# Substitutions in a nanobody designed against an Rrf2 family regulator

The starting design was a 125-residue nanobody that sat against its target mainly through CDR3, with help from CDR2. The target was an Rrf2 family transcriptional regulator from unclassified Elusimicrobiota, possibly just one domain of the protein. All structures and binding effects described here were computed, not measured.

Target sequence: MQIPDIQIVGLTAPIRHALQGLAALAARPDLCLGAKRVARRLRLPEDALSKCFQRLAAGGIIESRRGPGGGYRLVRAPKSVSLAEVACALESGGSRAGRCVLQDRPCRGEEHCVLHHAASMADARMKEALARLTLADLACGPRSRPRADGRRPGPSPRRFR

Starting nanobody: DVQLVESGGGLVQPGGSLRLSCAASGRSISGYAMGWFRQAPGKAREFVVAINEYGQSLDAVSLEGRFTISRDNAKNTVYLQINSLRPEDTAVYYCASVRALWGYIPDEEDEFDYWGQGTLVTVSS

In silico complex, binder last:
Amino acid sequence: MQIPDIQIVGLTAPIRHALQGLAALAARPDLCLGAKRVARRLRLPEDALSKCFQRLAAGGIIESRRGPGGGYRLVRAPKSVSLAEVACALESGGSRAGRCVLQDRPCRGEEHCVLHHAASMADARMKEALARLTLADLACGPRSRPRADGRRPGPSPRRFR
Amino acid sequence: DVQLVESGGGLVQPGGSLRLSCAASGRSISGYAMGWFRQAPGKAREFVVAINEYGQSLDAVSLEGRFTISRDNAKNTVYLQINSLRPEDTAVYYCASVRALWGYIPDEEDEFDYWGQGTLVTVSS
């Protein structure tokens, strides 16, 4: 018997919005972008994205700039910012850790929740991925590798890096 | 690399409608955001409308919703529907593309990497 594909692990709306906004900033780290403009281009609620950017700025992930051409930009190079750091900056507003996947309330312990171990293992795998991935990875879009150009590569000269 | 070729330009009467096509080759547009820009004689190239990989679009507010973008990934083609044409819509229209970025809809010239040669639309005065 084959178990159907079930999406058990997901990101909360604040984290999804923050990561989409940060991808836009990371794609153009040389620009300052206003939260309203980014929200419009992502079709996200302006107030939700502005709140995310304020929390990210307080967490030192992005900085605001005043005046003409102002907005937000990354403090560090995209490759030096892990997705775990982003999640930590957003967790200051609340945590959903330890919640039962069936009842959406705090788990009463492993012995009271038959799904607790499986949910914990999935959460651990997600945390490991967030620690490994960076904003540079996110700035490449949905693809994991930006090198595909649709042509078969010919023989390449040897190169030193 | 994706290559883009626009077509469908020509001479039209004010108040008329026109549909431009942008045929892509080299790569599937399914992984790309696509856009239309235009350049009137003696002016800078300006944003018209763009569409993300999910089919959501964003148009220039000054154009009052007269320009509609659509995509047909199976035909590897993007369209621009222009309605209620005015003499000031006379311009060379360019198709552009950039890799998809989680639904982000780019609207600046420097955010697009690949460009077509353009197709001329002339609206008689």
């Amino acid at each position: 018997m084959q178990i159907p594909d079930i999406q058990i692990v997901g990101l909360t709306a604040p984290i999804r919005h923050a990561l989409q906004g940060l991808a836009a900033l990371a794609a153009r780290p040389d620009l300052c972008l206003g939260a309203k403009r980014v929200a419009r281009r992502l079709r996200l609620p302006e107030d939700a994205l502005s709140k995310c950017f304020q929390r990210l700025a307080a967490g030192g992930i992005i900085e605001s700039r005043r005046g003409p051409g102002g907005g937000y930009r990354l403090v560090r190079a995209p490759k030096s910012v892990s997705l775990a750091e982003v999640a930590c900056a957003l967790e200051s507003g609340g945590s959903r850790a330890g919640r039962c996947v069936l009842q959406d309330r705090p788990c009463r312990g492993e012995e009271h929740c038959v799904l607790h171990h499986a949910a914990s293992m999935a959460d651990a795998r997600m945390k490991e991925a967030l620690a490994r991935l960076t904003l540079a990875d996110l700035a490449c879009g949905p693809r994991s590798r930006p090198r595909a150009d649709g042509r078969r590569p010919g023989p390449s000269p040897r190169r030193f890096r | 690399d994706v290559q883009l070729v626009e077509s469908g330009g020509g001479l039209v009467q004010p108040g008329g409608s026109l549909r431009l096509s942008c045929a892509a080759s080299g790569r599937s547009i399914s992984g790309y955001a696509m856009g239309w820009f235009r350049q009137a004689p003696g002016k800078a190239r300006e944003f018209v409308v763009a569409i993300n990989e999910y089919g959501q679009s964003l148009d220039a507010v000054s154009l009052e919703g007269r320009f509609t973008i659509s995509r047909d990934n199976a035909k590897n083609t993007v369209y621009l529907q222009i309605n209620s044409l005015r003499p000031e819509d006379t311009a060379v229209y360019y198709c552009a593309s950039v890799r998809a970025l989680w639904g982000y809809i780019p609207d600046e010239e420097d955010e697009f990497d690949y460009w077509g040669q353009g197709t001329l639309v002339t609206v008689s005065s």

Numbering runs sequentially along each chain and follows no antibody scheme. In CDR3, L101, W102 and Y104 lay against a mostly nonpolar target surface that included A23, A24, L42, L138 and A139. The acidic D107, E108, D110 and E111 formed salt bridges among the target's R28, R37 and R41. From CDR2, Q56 and L58 rested on the target's R40, R41 and R43.

Each variant was made from the best design so far, called the parent sequence, and compared with it. Substitutions always refer to the nanobody.

## G103F

G103, between W102 and Y104 in CDR3, only grazed the target's R41 and L42. With phenylalanine there, the variant ranked far worse and was dropped. It had no reliable pose to inspect, but glycine takes little room and allows unusual backbone angles, and the loop may have needed either property.

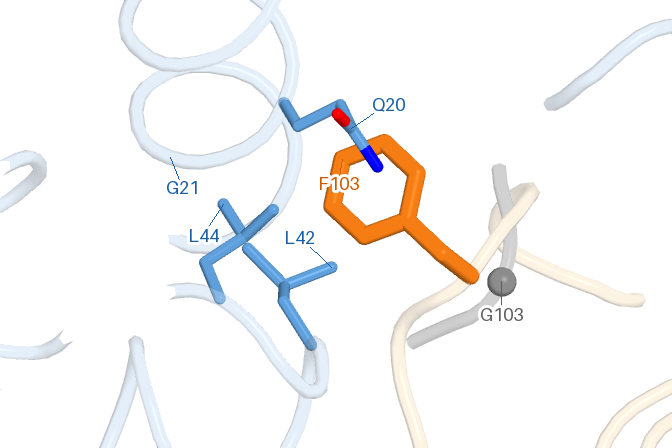
G103F laid onto the parent's pose near target Q20, G21, L42 and L44, with the old side chain gray, the new one orange and target residues blue. These views use one predicted model apiece and draw its polar contacts as dashes; the text follows the consensus of the predictions, so the two can differ.

## E109S/E111D

In CDR3, E109 had no consistent contact with the target, while E111 formed a salt bridge with its R41. Predicted affinity was higher, and this variant became the parent sequence.

The pose shifted, and D111 paired with both R28 and R41 of the target, while S109 stayed out of contact. The shorter acid may have fitted these arginines better, although neither substitution was tested alone.

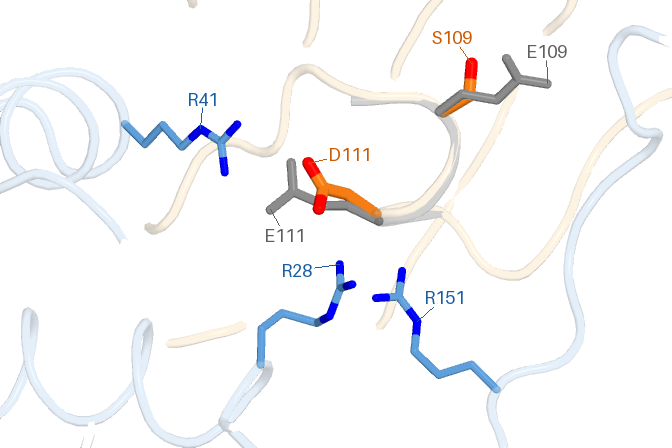
E109S/E111D near target R28, R41 and R151, with the old nanobody laid onto the new pose.

## I105R

I105 in CDR3 made a backbone-to-backbone hydrogen bond with target R41 and packed against R43. Arginine lowered predicted affinity sharply, so isoleucine stayed. No dependable pose emerged. A positive charge next to the target's R40, R41 and R43 would plausibly be repelled.

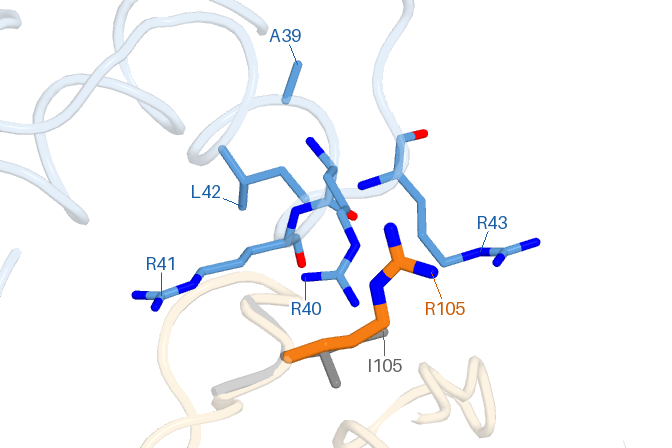
I105R laid onto the parent's pose beside target A39, R40, R41, L42 and R43.

## G103F on the E109S/E111D parent

G103 still made only marginal contact with target R41 and L42 when phenylalanine was tried in this background. The variant ranked far worse and was discarded. Again the model found no convincing pose, suggesting that the changes farther along CDR3 had not eased the constraint at this position.

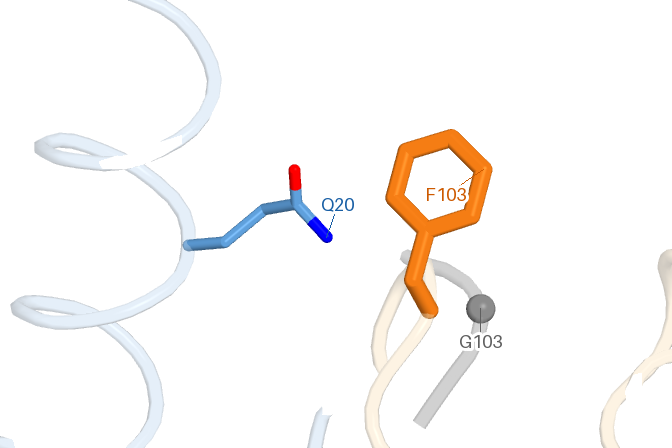
G103F with target Q20.

## D111S/F112Q

D111 bridged to the target's R28 and R41, and its neighbor F112 just brushed R152. Replacing both gave much lower predicted affinity, and the parent was kept.

The variant could not be placed with confidence. Serine cannot form salt bridges, and losing the phenylalanine might also have disturbed the base of CDR3, so either could have been responsible.

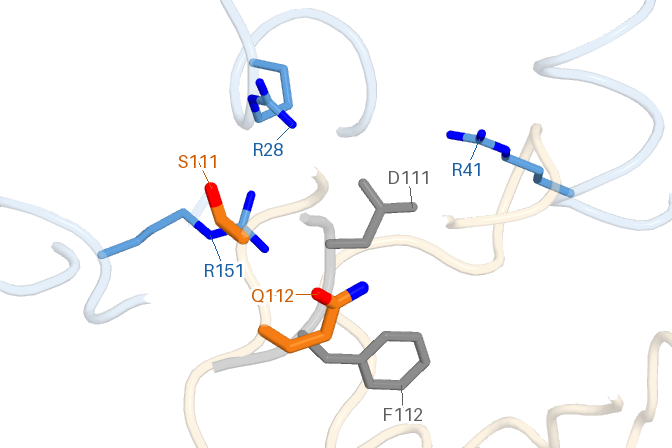
D111S/F112Q laid onto the parent's pose near target R28, R41 and R151.

## G103M/D111Q

This pair replaced the glycine at the edge of target R41 and L42 and the aspartate paired with R28 and R41. It ranked far below the parent and went no further.

No trustworthy pose was obtained. Methionine added bulk where phenylalanine had fared badly, and glutamine removed a charge facing arginines, but their effects could not be separated.

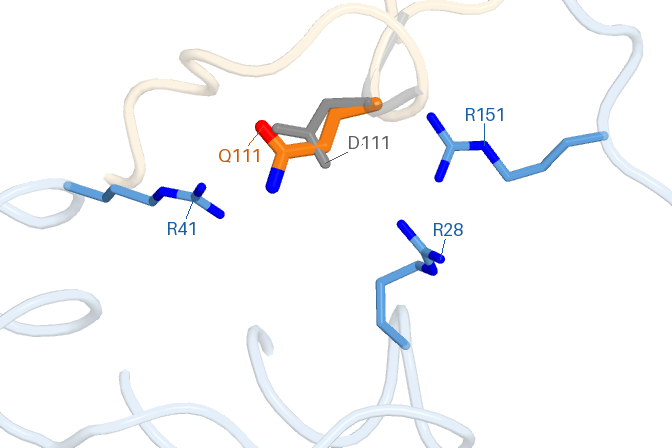
D111Q laid onto the parent's pose near target R28, R41 and R151.

## Y104N/F112D

Y104 packed against the target's A24, R41 and L42 and hydrogen-bonded to R41, whereas F112 hardly reached R152. Predicted affinity fell steeply, and both aromatic residues were retained.

The pose was too uncertain to interpret. Asparagine can hydrogen-bond but cannot cover a nonpolar surface as a tyrosine ring does, which is a likely cost, though F112D may have contributed too.

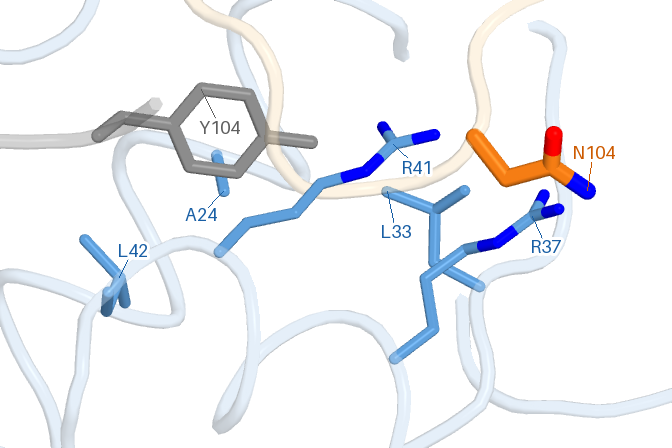
Y104N laid onto the parent's pose among target A24, L33, R37, R41 and L42.

## L101Y/D110E

L101 rested on the target's A23 and A139. D110, which had begun in a salt bridge with R28, only skimmed it in this parent. The variant ranked much worse and was set aside.

It yielded no credible pose. Tyrosine may have been too large for the space by the alanines, although an effect of the longer acid could not be excluded.

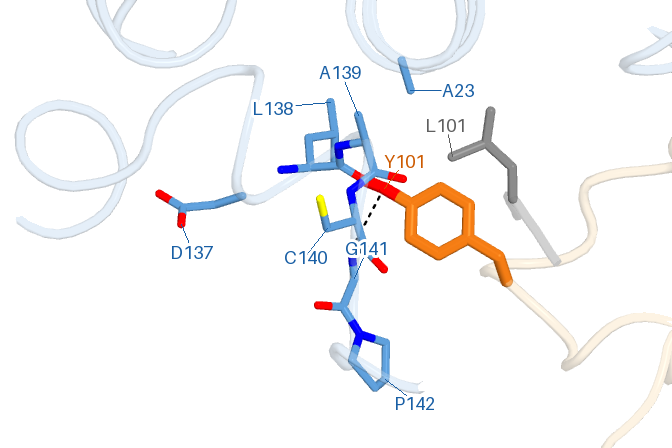
L101Y with target A23 and the stretch from D137 to P142.

## D107E

In the parent's pose, D107 of CDR3 formed salt bridges with target R40 and R41. Glutamate raised predicted affinity and was carried forward.

E107 kept those salt bridges and also packed against R41, probably helped by its extra methylene group. Other changes looked less favorable: the nanobody's S57 lost a backbone hydrogen bond to R43, E108 lost its salt bridge to R37, and D111 lost its bridge to R41. The nanobody's R27 also came near the like-charged target R147. The contacts therefore explained the gain only in part.

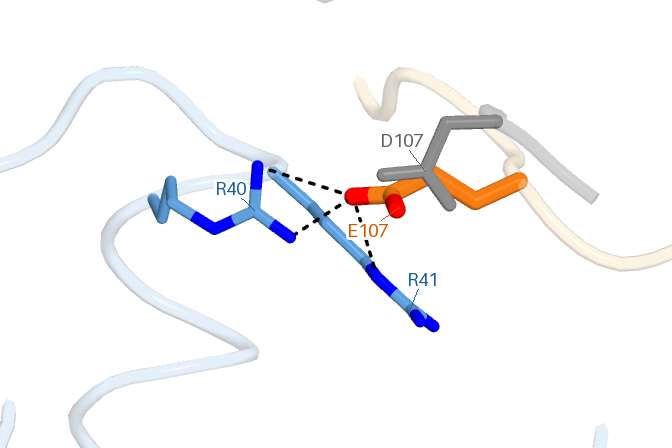
D107E beside target R40 and R41.

## A100S

A100 in CDR3 lightly touched the target's C140, G141 and P142. The serine variant ranked about the same, and the parent was left unchanged. S100 made the same glancing contacts, so its hydroxyl apparently added little.

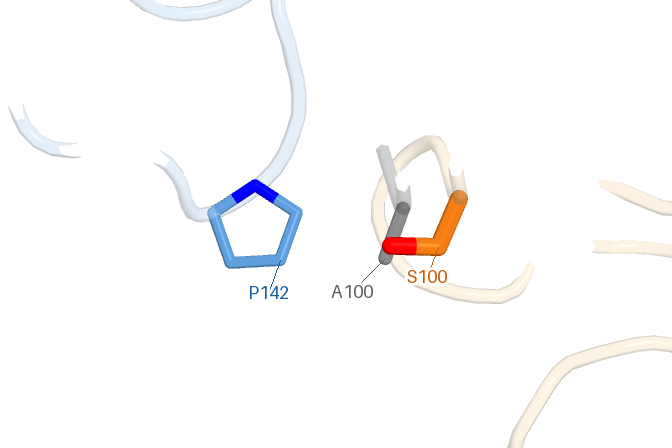
A100S near target P142.

## M34I/D113Y

Neither M34 in CDR1 nor D113 in CDR3 had a lasting contact with the target. Together, the substitutions ranked better and gave the next parent sequence.

Y113 packed on target P153, while I34 remained out of contact. The nanobody's S57 regained its hydrogen bond to R43, its R27 was no longer close to R147, and its R99 stopped packing on R143. Aromatic rings often sit well on proline, making Y113 a plausible contributor, but I34 could have acted through the nanobody's own structure.

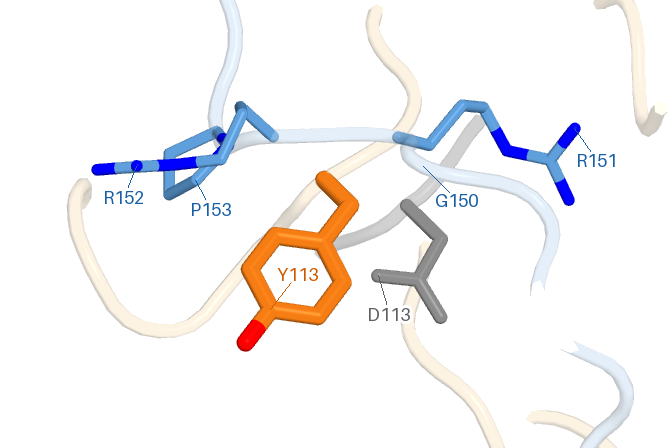
D113Y beside target G150, R151, R152 and P153.

## I105V/Y114M

I105 held target R41 through its backbone and lay against R43, while Y114 in CDR3 had no regular target contact. Predicted affinity was lower, and neither substitution was adopted.

In a shifted pose, V105 kept the backbone hydrogen bond but no longer packed on R43. M114 made no steady contact, and A100 settled against target P142. Valine may have been too short to reach R43, though Y114M could share the cost.

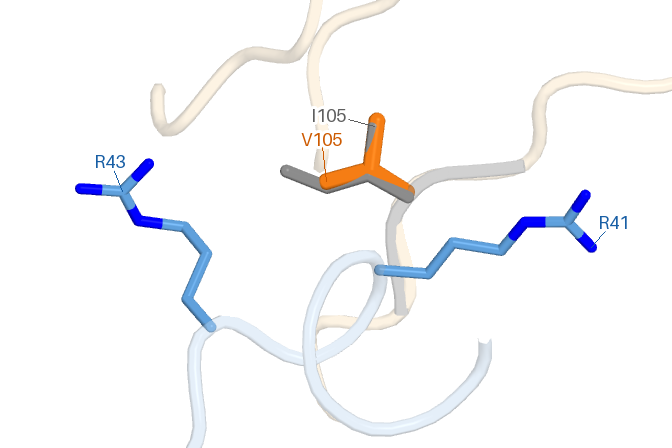
I105V with target R41 and R43.

## W102Q

W102 made a backbone hydrogen bond to target Q20, hydrogen-bonded to the backbone of L138, and packed on L138, G141 and P142. The glutamine variant ranked far worse, so tryptophan remained.

Q102 preserved those hydrogen bonds and packed on Q20, A23 and L138, but lost G141 and P142. The pose moved, and D111 lost its salt bridge to target R28. Hydrogen bonding alone seemed unable to replace the broad indole surface.

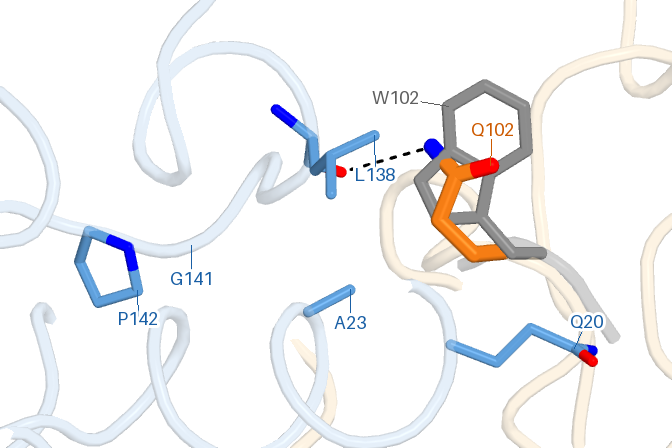
W102Q among target Q20, A23, L138, G141 and P142.

## L58P/D59E

In CDR2, L58 lay against target R40 and R41, and D59 made a backbone hydrogen bond to R40. This pair brought a large drop in predicted affinity and was rejected.

The pose shifted, neither new residue kept a steady contact, and S57 lost its hydrogen bond to target R43. Salt bridges from E108 to R37 and from D111 to R41 returned without making up the difference. Proline restricts the backbone and lacks an amide hydrogen, so it may have distorted this stretch, but D59E was not tested separately.

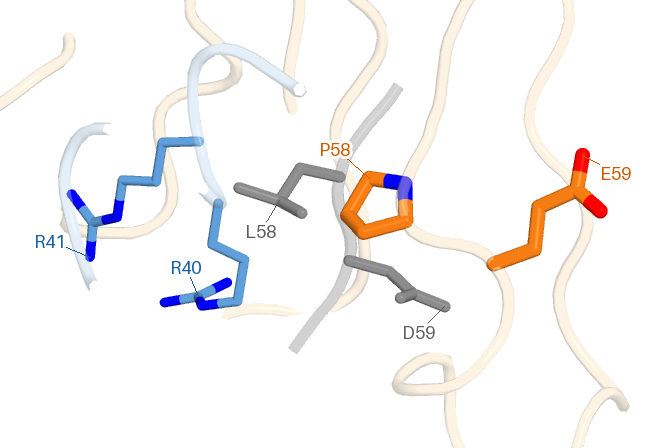
L58P/D59E near target R40 and R41.

## D59G

Here D59, with its backbone hydrogen bond to target R40, was replaced on its own. Predicted affinity was essentially unchanged, and the parent stood.

G59 kept the bond despite a shift in pose, and A100 came to pack on target P142. Because the bond used the main chain, the aspartate side chain appeared dispensable.

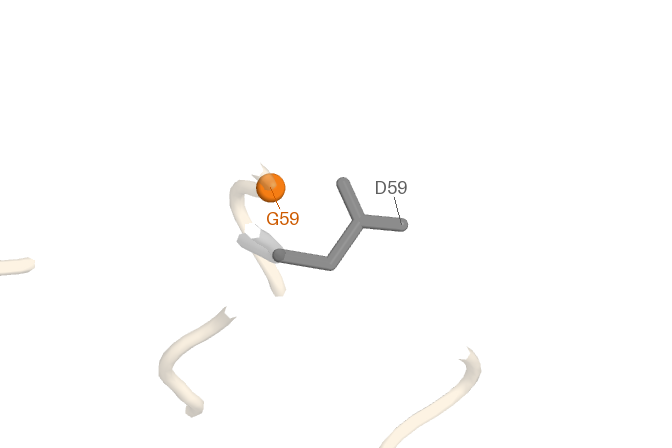
D59G, with no target residue close enough to be drawn.

## E107L

E107 formed salt bridges with target R40 and R41 and packed along R41. With leucine, the design ranked far worse, and glutamate was kept.

No well-defined pose resulted. Leucine offers packing surface but no charge, and both acids had supported a pose here, so the negative charge was probably essential.

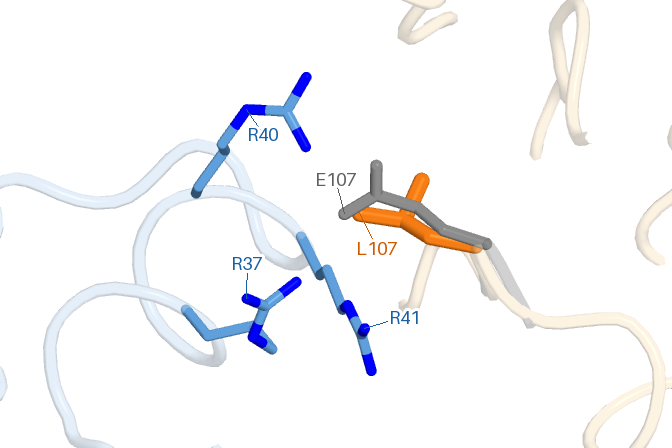
E107L laid onto the parent's pose near target R37, R40 and R41.

## L58P/Y114R

L58 packed on target R40 and R41, while Y114 had no persistent contact. Predicted affinity came out far lower, and the variant was not kept.

The model could not settle on a pose. A second poor result with L58P strengthened the suspicion against proline, but Y114R also added positive charge against an arginine-rich target, and every change at 114 had likewise accompanied a loss.

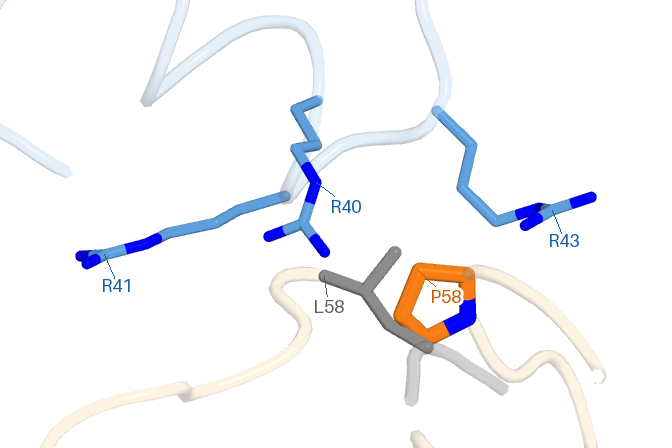
L58P laid onto the parent's pose near target R40, R41 and R43.

## The final design

The best design carried M34I/D107E/E109S/E111D/D113Y. It ranked far better than the start, and its predicted interface was of moderate confidence.

Final nanobody: DVQLVESGGGLVQPGGSLRLSCAASGRSISGYAIGWFRQAPGKAREFVVAINEYGQSLDAVSLEGRFTISRDNAKNTVYLQINSLRPEDTAVYYCASVRALWGYIPEESDDFYYWGQGTLVTVSS

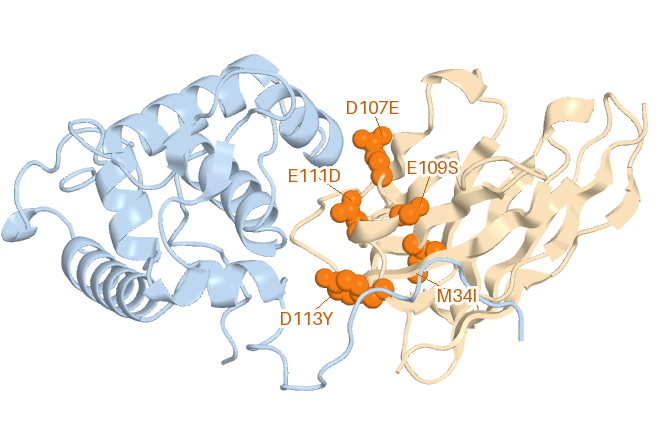
The final complex, with the target pale blue, the nanobody pale orange and the side chains that differ from the start as orange spheres.

## What this target wants from a binder

The predictions favored a snug nonpolar and aromatic segment in CDR3: L101 on the target's A23 and A139, W102 across L138, G141 and P142, and Y104 on A24, R41 and L42. Glycine was preferred at 103, and isoleucine at 105, where it reached target R43.

They also favored acids facing the target's arginines. The clearest case was position 107, where glutamate ranked above aspartate and far above leucine against R40 and R41. In the final model, E108 also paired with R41 and D111 with R28.

CDR2 contributed packing by Q56 on target R43 and by L58 on R40 and R41, along with backbone hydrogen bonds from S57 and D59. At the margins, Y113 lay on target P153 and framework Y94 on F160. Serine at 100 and glycine at 59 were tolerated.

The predictions argued against bulk at 103, glutamine in place of W102, positive charge at 105 and loss of the acid at 107. Proline at 58, tyrosine at 101, asparagine at 104 and neutral residues at 111 also looked best avoided, though each was tested only alongside another substitution.